# A nanobody against the UPF0235 protein DCY98_01505

The starting design is a 112-residue nanobody that lies across strands and adjoining loops of its target, the UPF0235 protein DCY98_01505 from unclassified Nitrospinota.

Target sequence: MVLNLKEDKNGVVFTVKVQPRSSKNEICGIYGDAVKIKLTSPPVEGEANESLINFLSKSLNICKGQIEIIGGHKSKNKLIKMRGVKRERIEECLKQ

Starting design: EVQLVESGGGLVQAGGSLRLSCVASGITISGRLLAWYRQPPGNERDWVATILGSSTYYADSVKGRFTVSRDNAKNTLYLQMNSLEPEDTATYYCWDDPDKIWGQGTLVTVSS

Co-folded model of the target and the binder:
Amino acid sequence: MVLNLKEDKNGVVFTVKVQPRSSKNEICGIYGDAVKIKLTSPPVEGEANESLINFLSKSLNICKGQIEIIGGHKSKNKLIKMRGVKRERIEECLKQ
Amino acid sequence: EVQLVESGGGLVQAGGSLRLSCVASGITISGRLLAWYRQPPGNERDWVATILGSSTYYADSVKGRFTVSRDNAKNTLYLQMNSLEPEDTATYYCWDDPDKIWGQGTLVTVSS
């Protein structure tokens, strides 16, 4: 189990696997090479994408403008870029 | 001035392989977030693959068949496409994320 996360001076890039129509928003840990995230939103791509960004913003206490979906917009497997975030911040959230 | 020039597209039979190249000028590609996108005829531009440093990421539809890589000495980004299918038919574009620059595209046609 290895999260496919890349960090540079500008932030981090990693994969999220979204499970929609869940009972609550939740970071579930590493599943394969991605962070599995449950969202309450329906699996409608625009709604799921907005819900994901909002949830990550709140979970990491960062601005929504720091978060960009840069791949997989129409897929449950999404590539996320976060500016001003370090690998350790992501790893700390996963240990909970 | 940043420029990205794609090449290597053409007509190929289903099951075949192609390697696309994207030569960059005005930037050094080493360590940069670079990507391949494709636009099927009459459709929107879709994400294909991303490379950042040594990390690579792929759309579900191409995972296991396509490989993105770079050659820093030649300042060139590659997309190796194997087991091509007719649905892979598209114009393929190189994307430089830091400067938000597209290449001109190279057409790939996969016949059945």

Every structure and every verdict on binding here comes from computation, not measurement. Residues are numbered sequentially along each chain, without an antibody numbering scheme.

The binder's CDR1 sets L33 against target I70. In CDR2, T50 meets target L79, L52 meets target K6 and V13, and Y57 spans target N4, V13 and L79. The framework also takes part: W47 covers target G71, G72 and L79, while Y37 hydrogen-bonds to the backbone of target I70, and D60 to target S75. In CDR3, D97 forms a salt bridge with target K81 but lies near the similarly charged target E68, and K100 brings its positive charge close to target K81.

Each trial is compared with the baseline, the best design up to that point.

## Trial 1: K100L

Here K100L is examined, and predicted binding is greatly diminished. Leucine removes a positive charge from CDR3 near target K81, which might seem helpful, yet the variant cannot be placed reliably on the target. The contacts do not explain the loss.

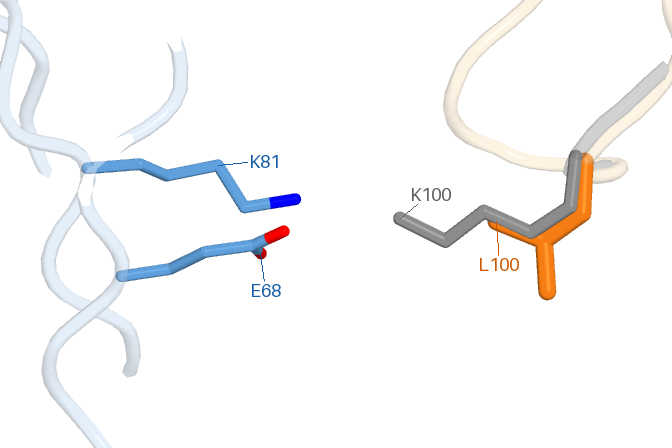
K100L overlaid on the earlier pose near target E68 and K81, with the old side chain gray, the new one orange and target residues blue. Only one of the repeated predictions is pictured each time, with dashes for its possible hydrogen bonds; the discussion ignores those that don't recur across predictions.

## Trial 2: Y57D

The binder with Y57D is expected to bind far less avidly than the baseline. The CDR2 tyrosine covers target N4, V13 and L79, whereas aspartate yields no dependable binding mode. A short, charged side chain probably suits this largely nonpolar patch poorly.

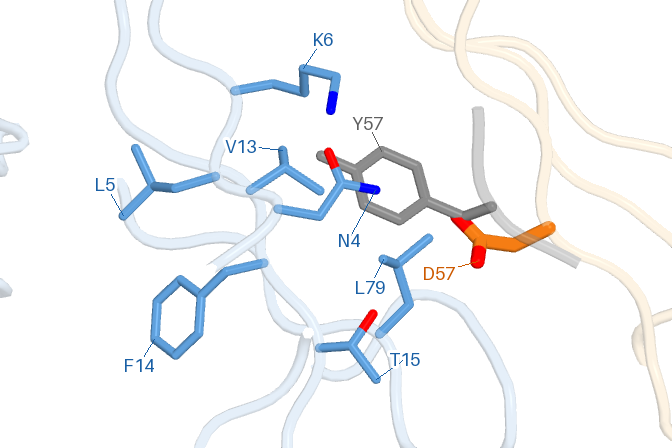
Y57D with nearby target residues, including N4, V13 and L79.

## Trial 3: L33P

For L33P, the model predicts severely impaired binding. The CDR1 leucine rests against target I70, and with proline the binder's placement becomes uncertain. Proline has less reach and constrains the backbone, and either could be responsible.

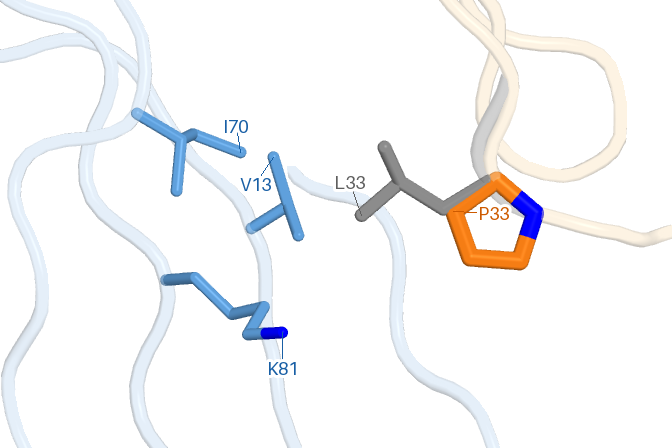
L33P overlaid on the earlier pose, beside target V13, I70 and K81.

## Trial 4: L33N

If L33N is introduced, binding is predicted to weaken sharply. Asparagine is close to leucine in size, but no well-defined complex emerges. Its polar amide is presumably a poor partner for the hydrocarbon side chain of target I70.

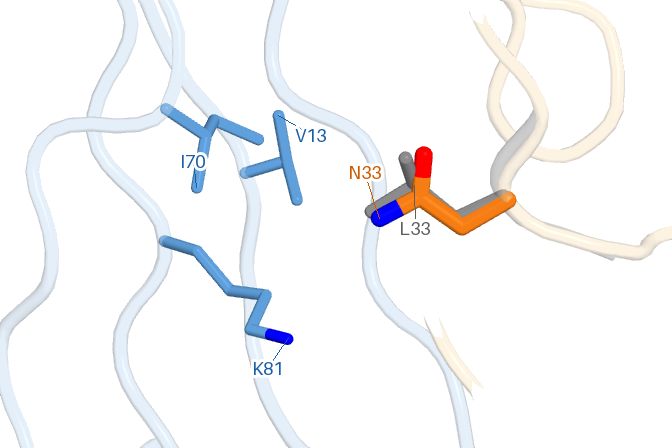
L33N overlaid on the earlier pose, with target V13, I70 and K81.

## Trial 5: S55Q

This trial examines S55Q, which leaves computed binding essentially unaffected. The CDR2 serine only grazes target N4 and K6, while the longer glutamine lies against K6. That added contact brings no clear benefit, and the baseline keeps serine.

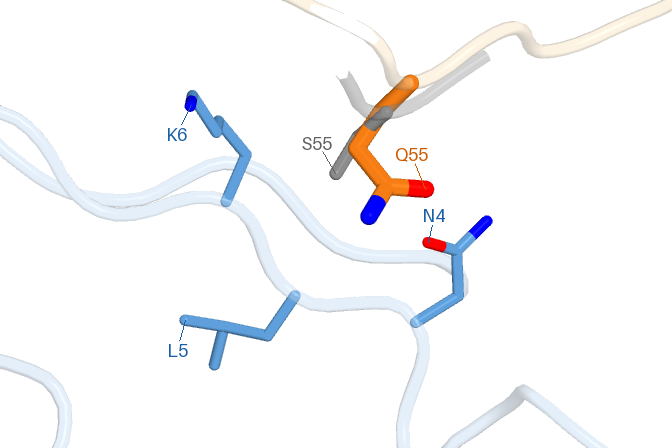
S55Q beside target N4, L5 and K6.

## Trial 6: T50D

With T50D, the binder is expected to hold the target much less tightly. Threonine sits against target L79, and the aspartate variant finds no convincing position. The cost of burying a charge beside leucine may contribute.

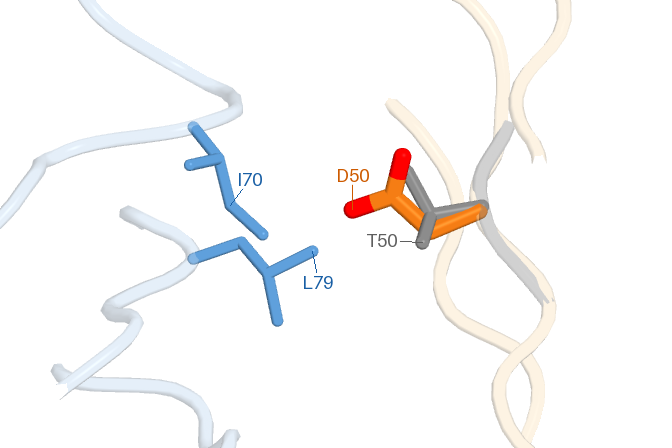
T50D overlaid on the earlier pose, near target I70 and L79.

## Trial 7: L33V

The prediction for L33V is strongly impaired binding. Where leucine makes firm contact with target I70, valine merely brushes I70 and V13, and binder Y57 also loses its contact with target V13. Valine is nonpolar but shorter and branched nearer the backbone, which suggests that this position needs leucine's reach and shape as well as its hydrophobicity.

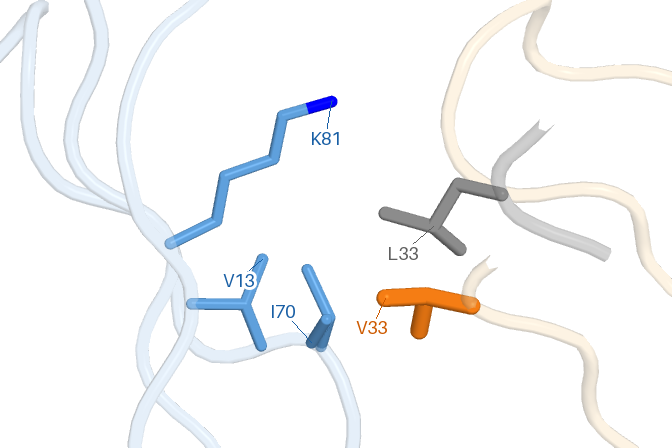
L33V with target V13, I70 and K81.

## Trial 8: T56H

If T56H is introduced, modelled binding stays about the same. Threonine and histidine alike make only glancing contact with target N4, so this CDR2 side chain appears to contribute little. The starting design remains the baseline.

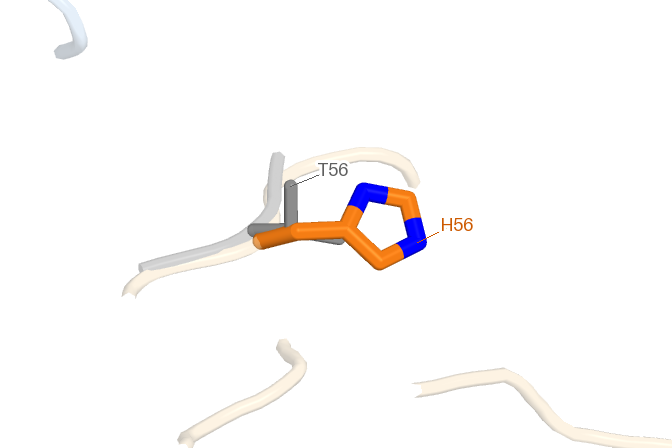
T56H, with no target residue close enough to be drawn.

## Trial 9: T50W

Here the edit is T50W, and predicted binding is much diminished. The compact threonine next to target L79 gives way to a bulky indole, and the complex is no longer modelled with confidence. Crowding is plausible, since binder W47 and Y57 already touch the same target leucine.

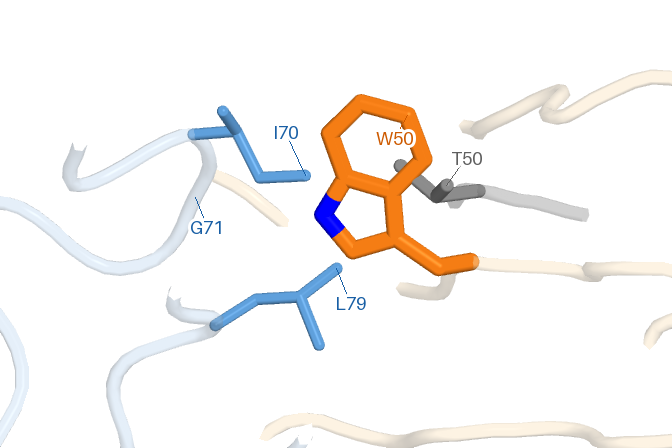
T50W near target I70, G71 and L79.

## Trial 10: Y57K/K100R

The binder with Y57K/K100R is predicted to bind far less avidly than the baseline. Lysine replaces the ring over target N4, V13 and L79, arginine preserves the positive charge near target K81, and no reliable arrangement results. The effects cannot be separated, although losing the ring would fit the outcome of Y57D.

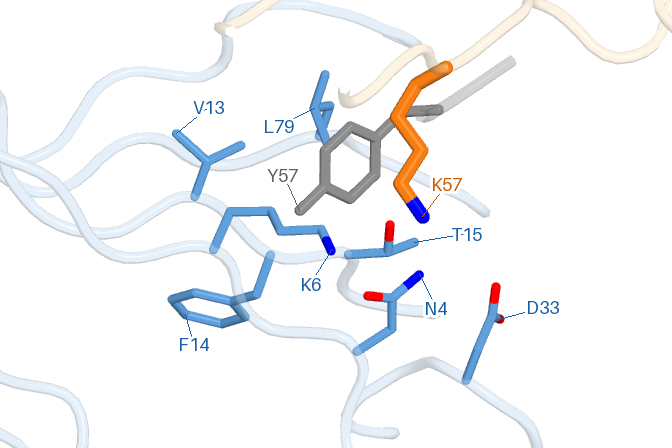
Y57K among target residues including N4, K6, V13 and L79.

## Trial 11: T50L

For T50L, the model gives badly impaired binding. Leucine might seem a natural replacement for threonine against target L79, but the variant has no trustworthy placement. With aspartate, tryptophan and leucine all faring poorly, the site seems to favor threonine's small, branched shape.

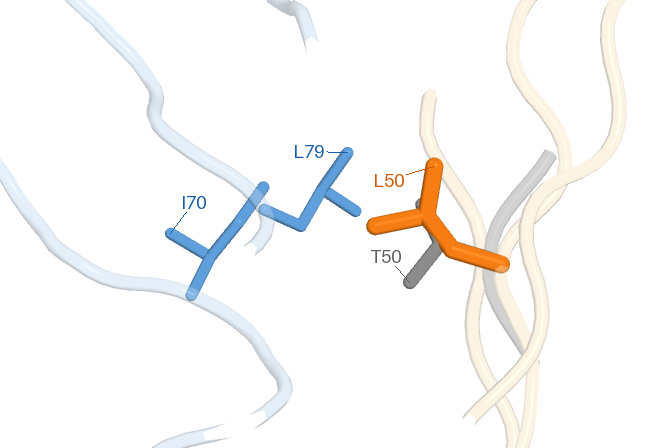
T50L beside target I70 and L79.

## Trial 12: L52T

If L52T is introduced, binding is predicted to improve. The CDR2 leucine leans on target K6 and V13, whereas threonine keeps the V13 contact and hydrogen-bonds to target N10. Having both a methyl and a hydroxyl may suit this boundary between nonpolar and polar surface. L52T enters the baseline.

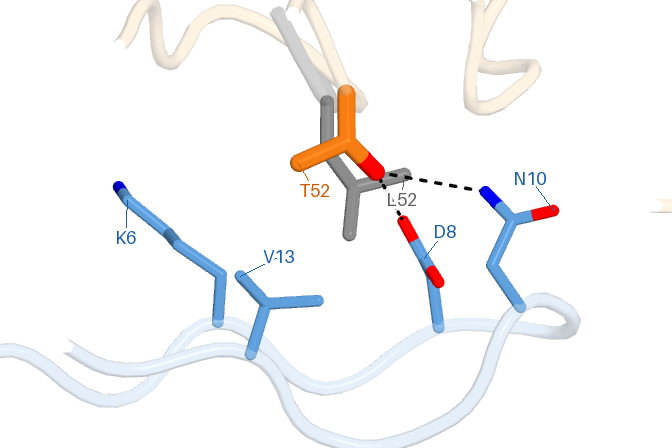
L52T with target K6, D8, N10 and V13.

## Trial 13: G31E/Y57F

Here G31E/Y57F is examined, and computed binding is enhanced. In CDR1, glycine's backbone hydrogen bond to target N10 disappears, and glutamate finds no steady partner. Binder Y57 touches target V13 and L79 in this baseline; phenylalanine, the same ring without the hydroxyl, touches both and target N4 too. Elsewhere, binder E44 gains contact with target K74, and binder T52 loses contact with target V13.

Neither edit is tested alone, so the credit belongs to the pair, and both are carried forward.

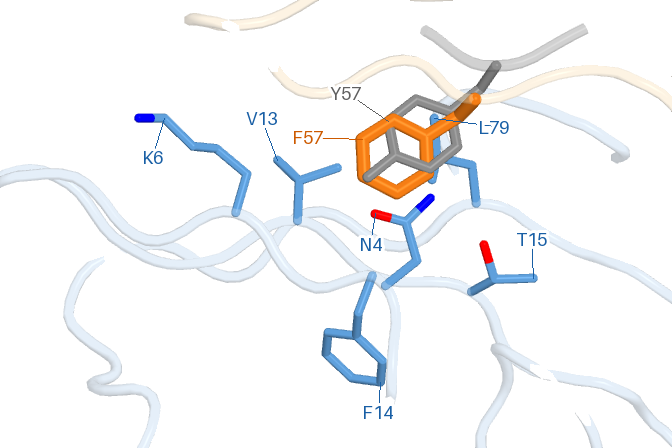
Y57F among target residues including N4, V13, F14 and L79.

## Trial 14: S55N

The binder with S55N is expected to bind more avidly than the baseline. Serine now rests against target K6. Asparagine keeps that contact and adds hydrogen bonds to target N4 and the backbone of target L5. Its amide may sit at a more suitable distance than that of the longer glutamine, although S55Q was tried in a different background.

The surroundings shift too. Binder E31 forms a salt bridge with target K6, binder T52 regains target V13, and binder F57 reaches target F14. Binder E44 leaves target K74, and binder K100 loses a salt bridge it had acquired with target E68. S55N joins the baseline.

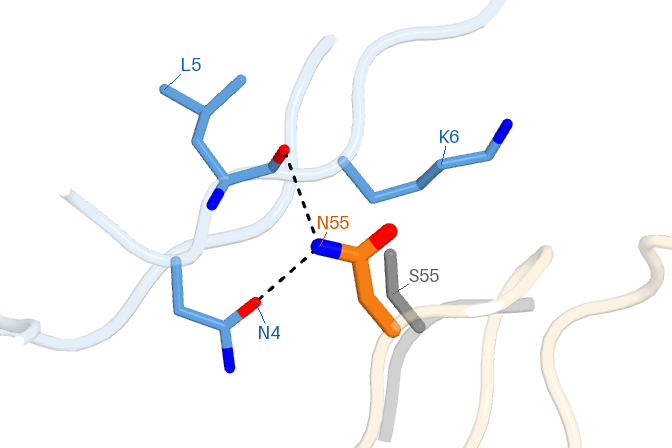
S55N beside target N4, L5 and K6.

## Trial 15: F57L

The model's verdict on F57L is severely impaired binding. Phenylalanine spreads over target N4, V13, F14 and L79, while leucine leaves the binding mode unresolved. Hydrophobicity alone apparently cannot replace a broad, flat ring.

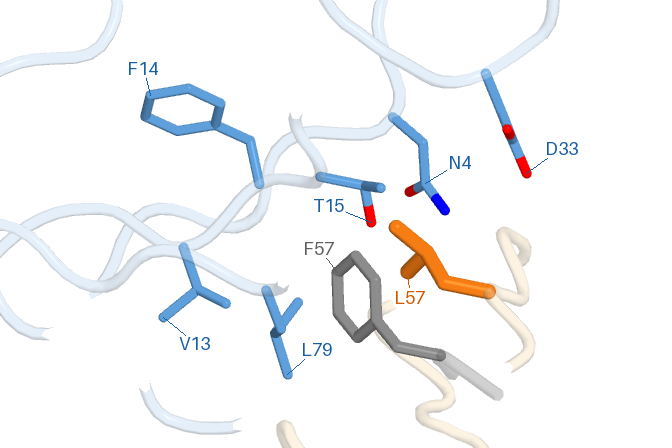
F57L with target residues including N4, V13, F14 and L79.

## Trial 16: F57I

If F57I is introduced, predicted binding weakens greatly. Of the ring's target partners, isoleucine retains only L79, and it also touches target K6. The binder's E31, T52 and N55 lose their respective links to target K6, V13 and N4. Binder K63 gains a salt bridge with target D33, and binder E44 meets target K74 but approaches the negative charge of target E45. Such scattered changes suggest that the ring helps seat the whole binder. Phenylalanine stays.

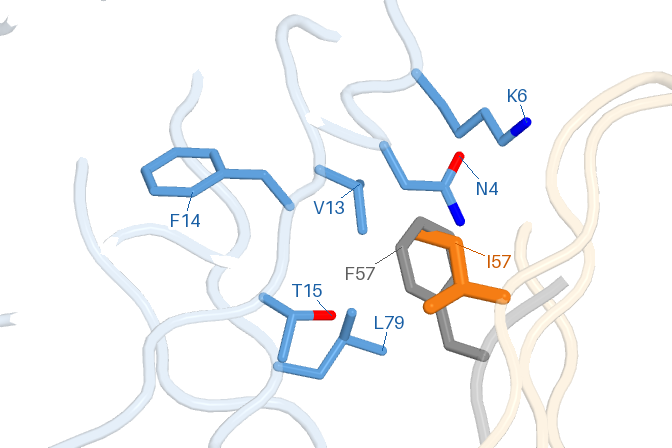
F57I with target residues including K6, V13 and L79.

## Trial 17: L33P

Here L33P is examined on the current baseline, and predicted binding is again greatly diminished. With proline in place of the leucine against target I70, no credible docking emerges. The gains made elsewhere do not appear to make this leucine dispensable.

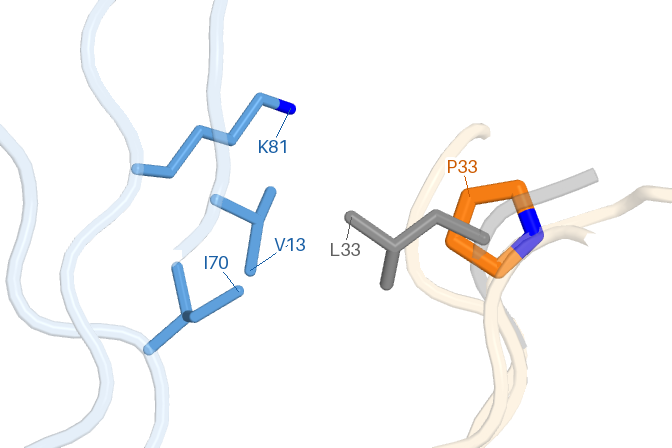
L33P overlaid on the earlier design's pose, near target V13, I70 and K81.

## The resulting design: G31E/L52T/S55N/Y57F

The best design is the one from trial 14. Its interface is modelled with confidence, and it is predicted to bind far better than the start.

Final sequence: EVQLVESGGGLVQAGGSLRLSCVASGITISERLLAWYRQPPGNERDWVATITGSNTFYADSVKGRFTVSRDNAKNTLYLQMNSLEPEDTATYYCWDDPDKIWGQGTLVTVSS

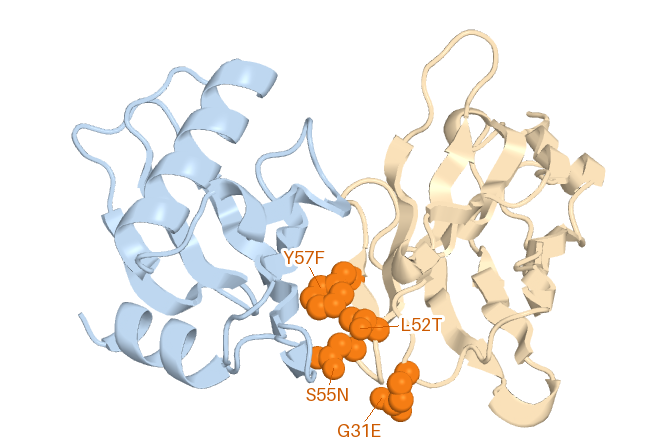
The whole final complex, with the target pale blue, the binder pale orange and side chains that differ from the start as orange spheres.

## What this target wants from a binder

The predictions favor closely fitted side chains over the target's nonpolar strand residues V13, I70 and L79. On the binder, that means leucine at 33, compact threonine at 50 and an aromatic ring at 57. Binder Y37, W47, D60 and D97 supply further packing, hydrogen bonds and a salt bridge, though no edit tests their importance.

Around target N4, L5 and K6, the predictions favor small polar side chains: threonine at binder position 52 and a hydrogen-bonding asparagine at 55. Binder E31 can pair with target K6, but its separate value is unknown.

The changes to avoid on the binder are a shorter or polar residue at 33, extra bulk or negative charge at 50, and loss of the ring at 57, even to another hydrophobic side chain. The predictions also favor keeping lysine over leucine at binder position 100, despite the like charge nearby.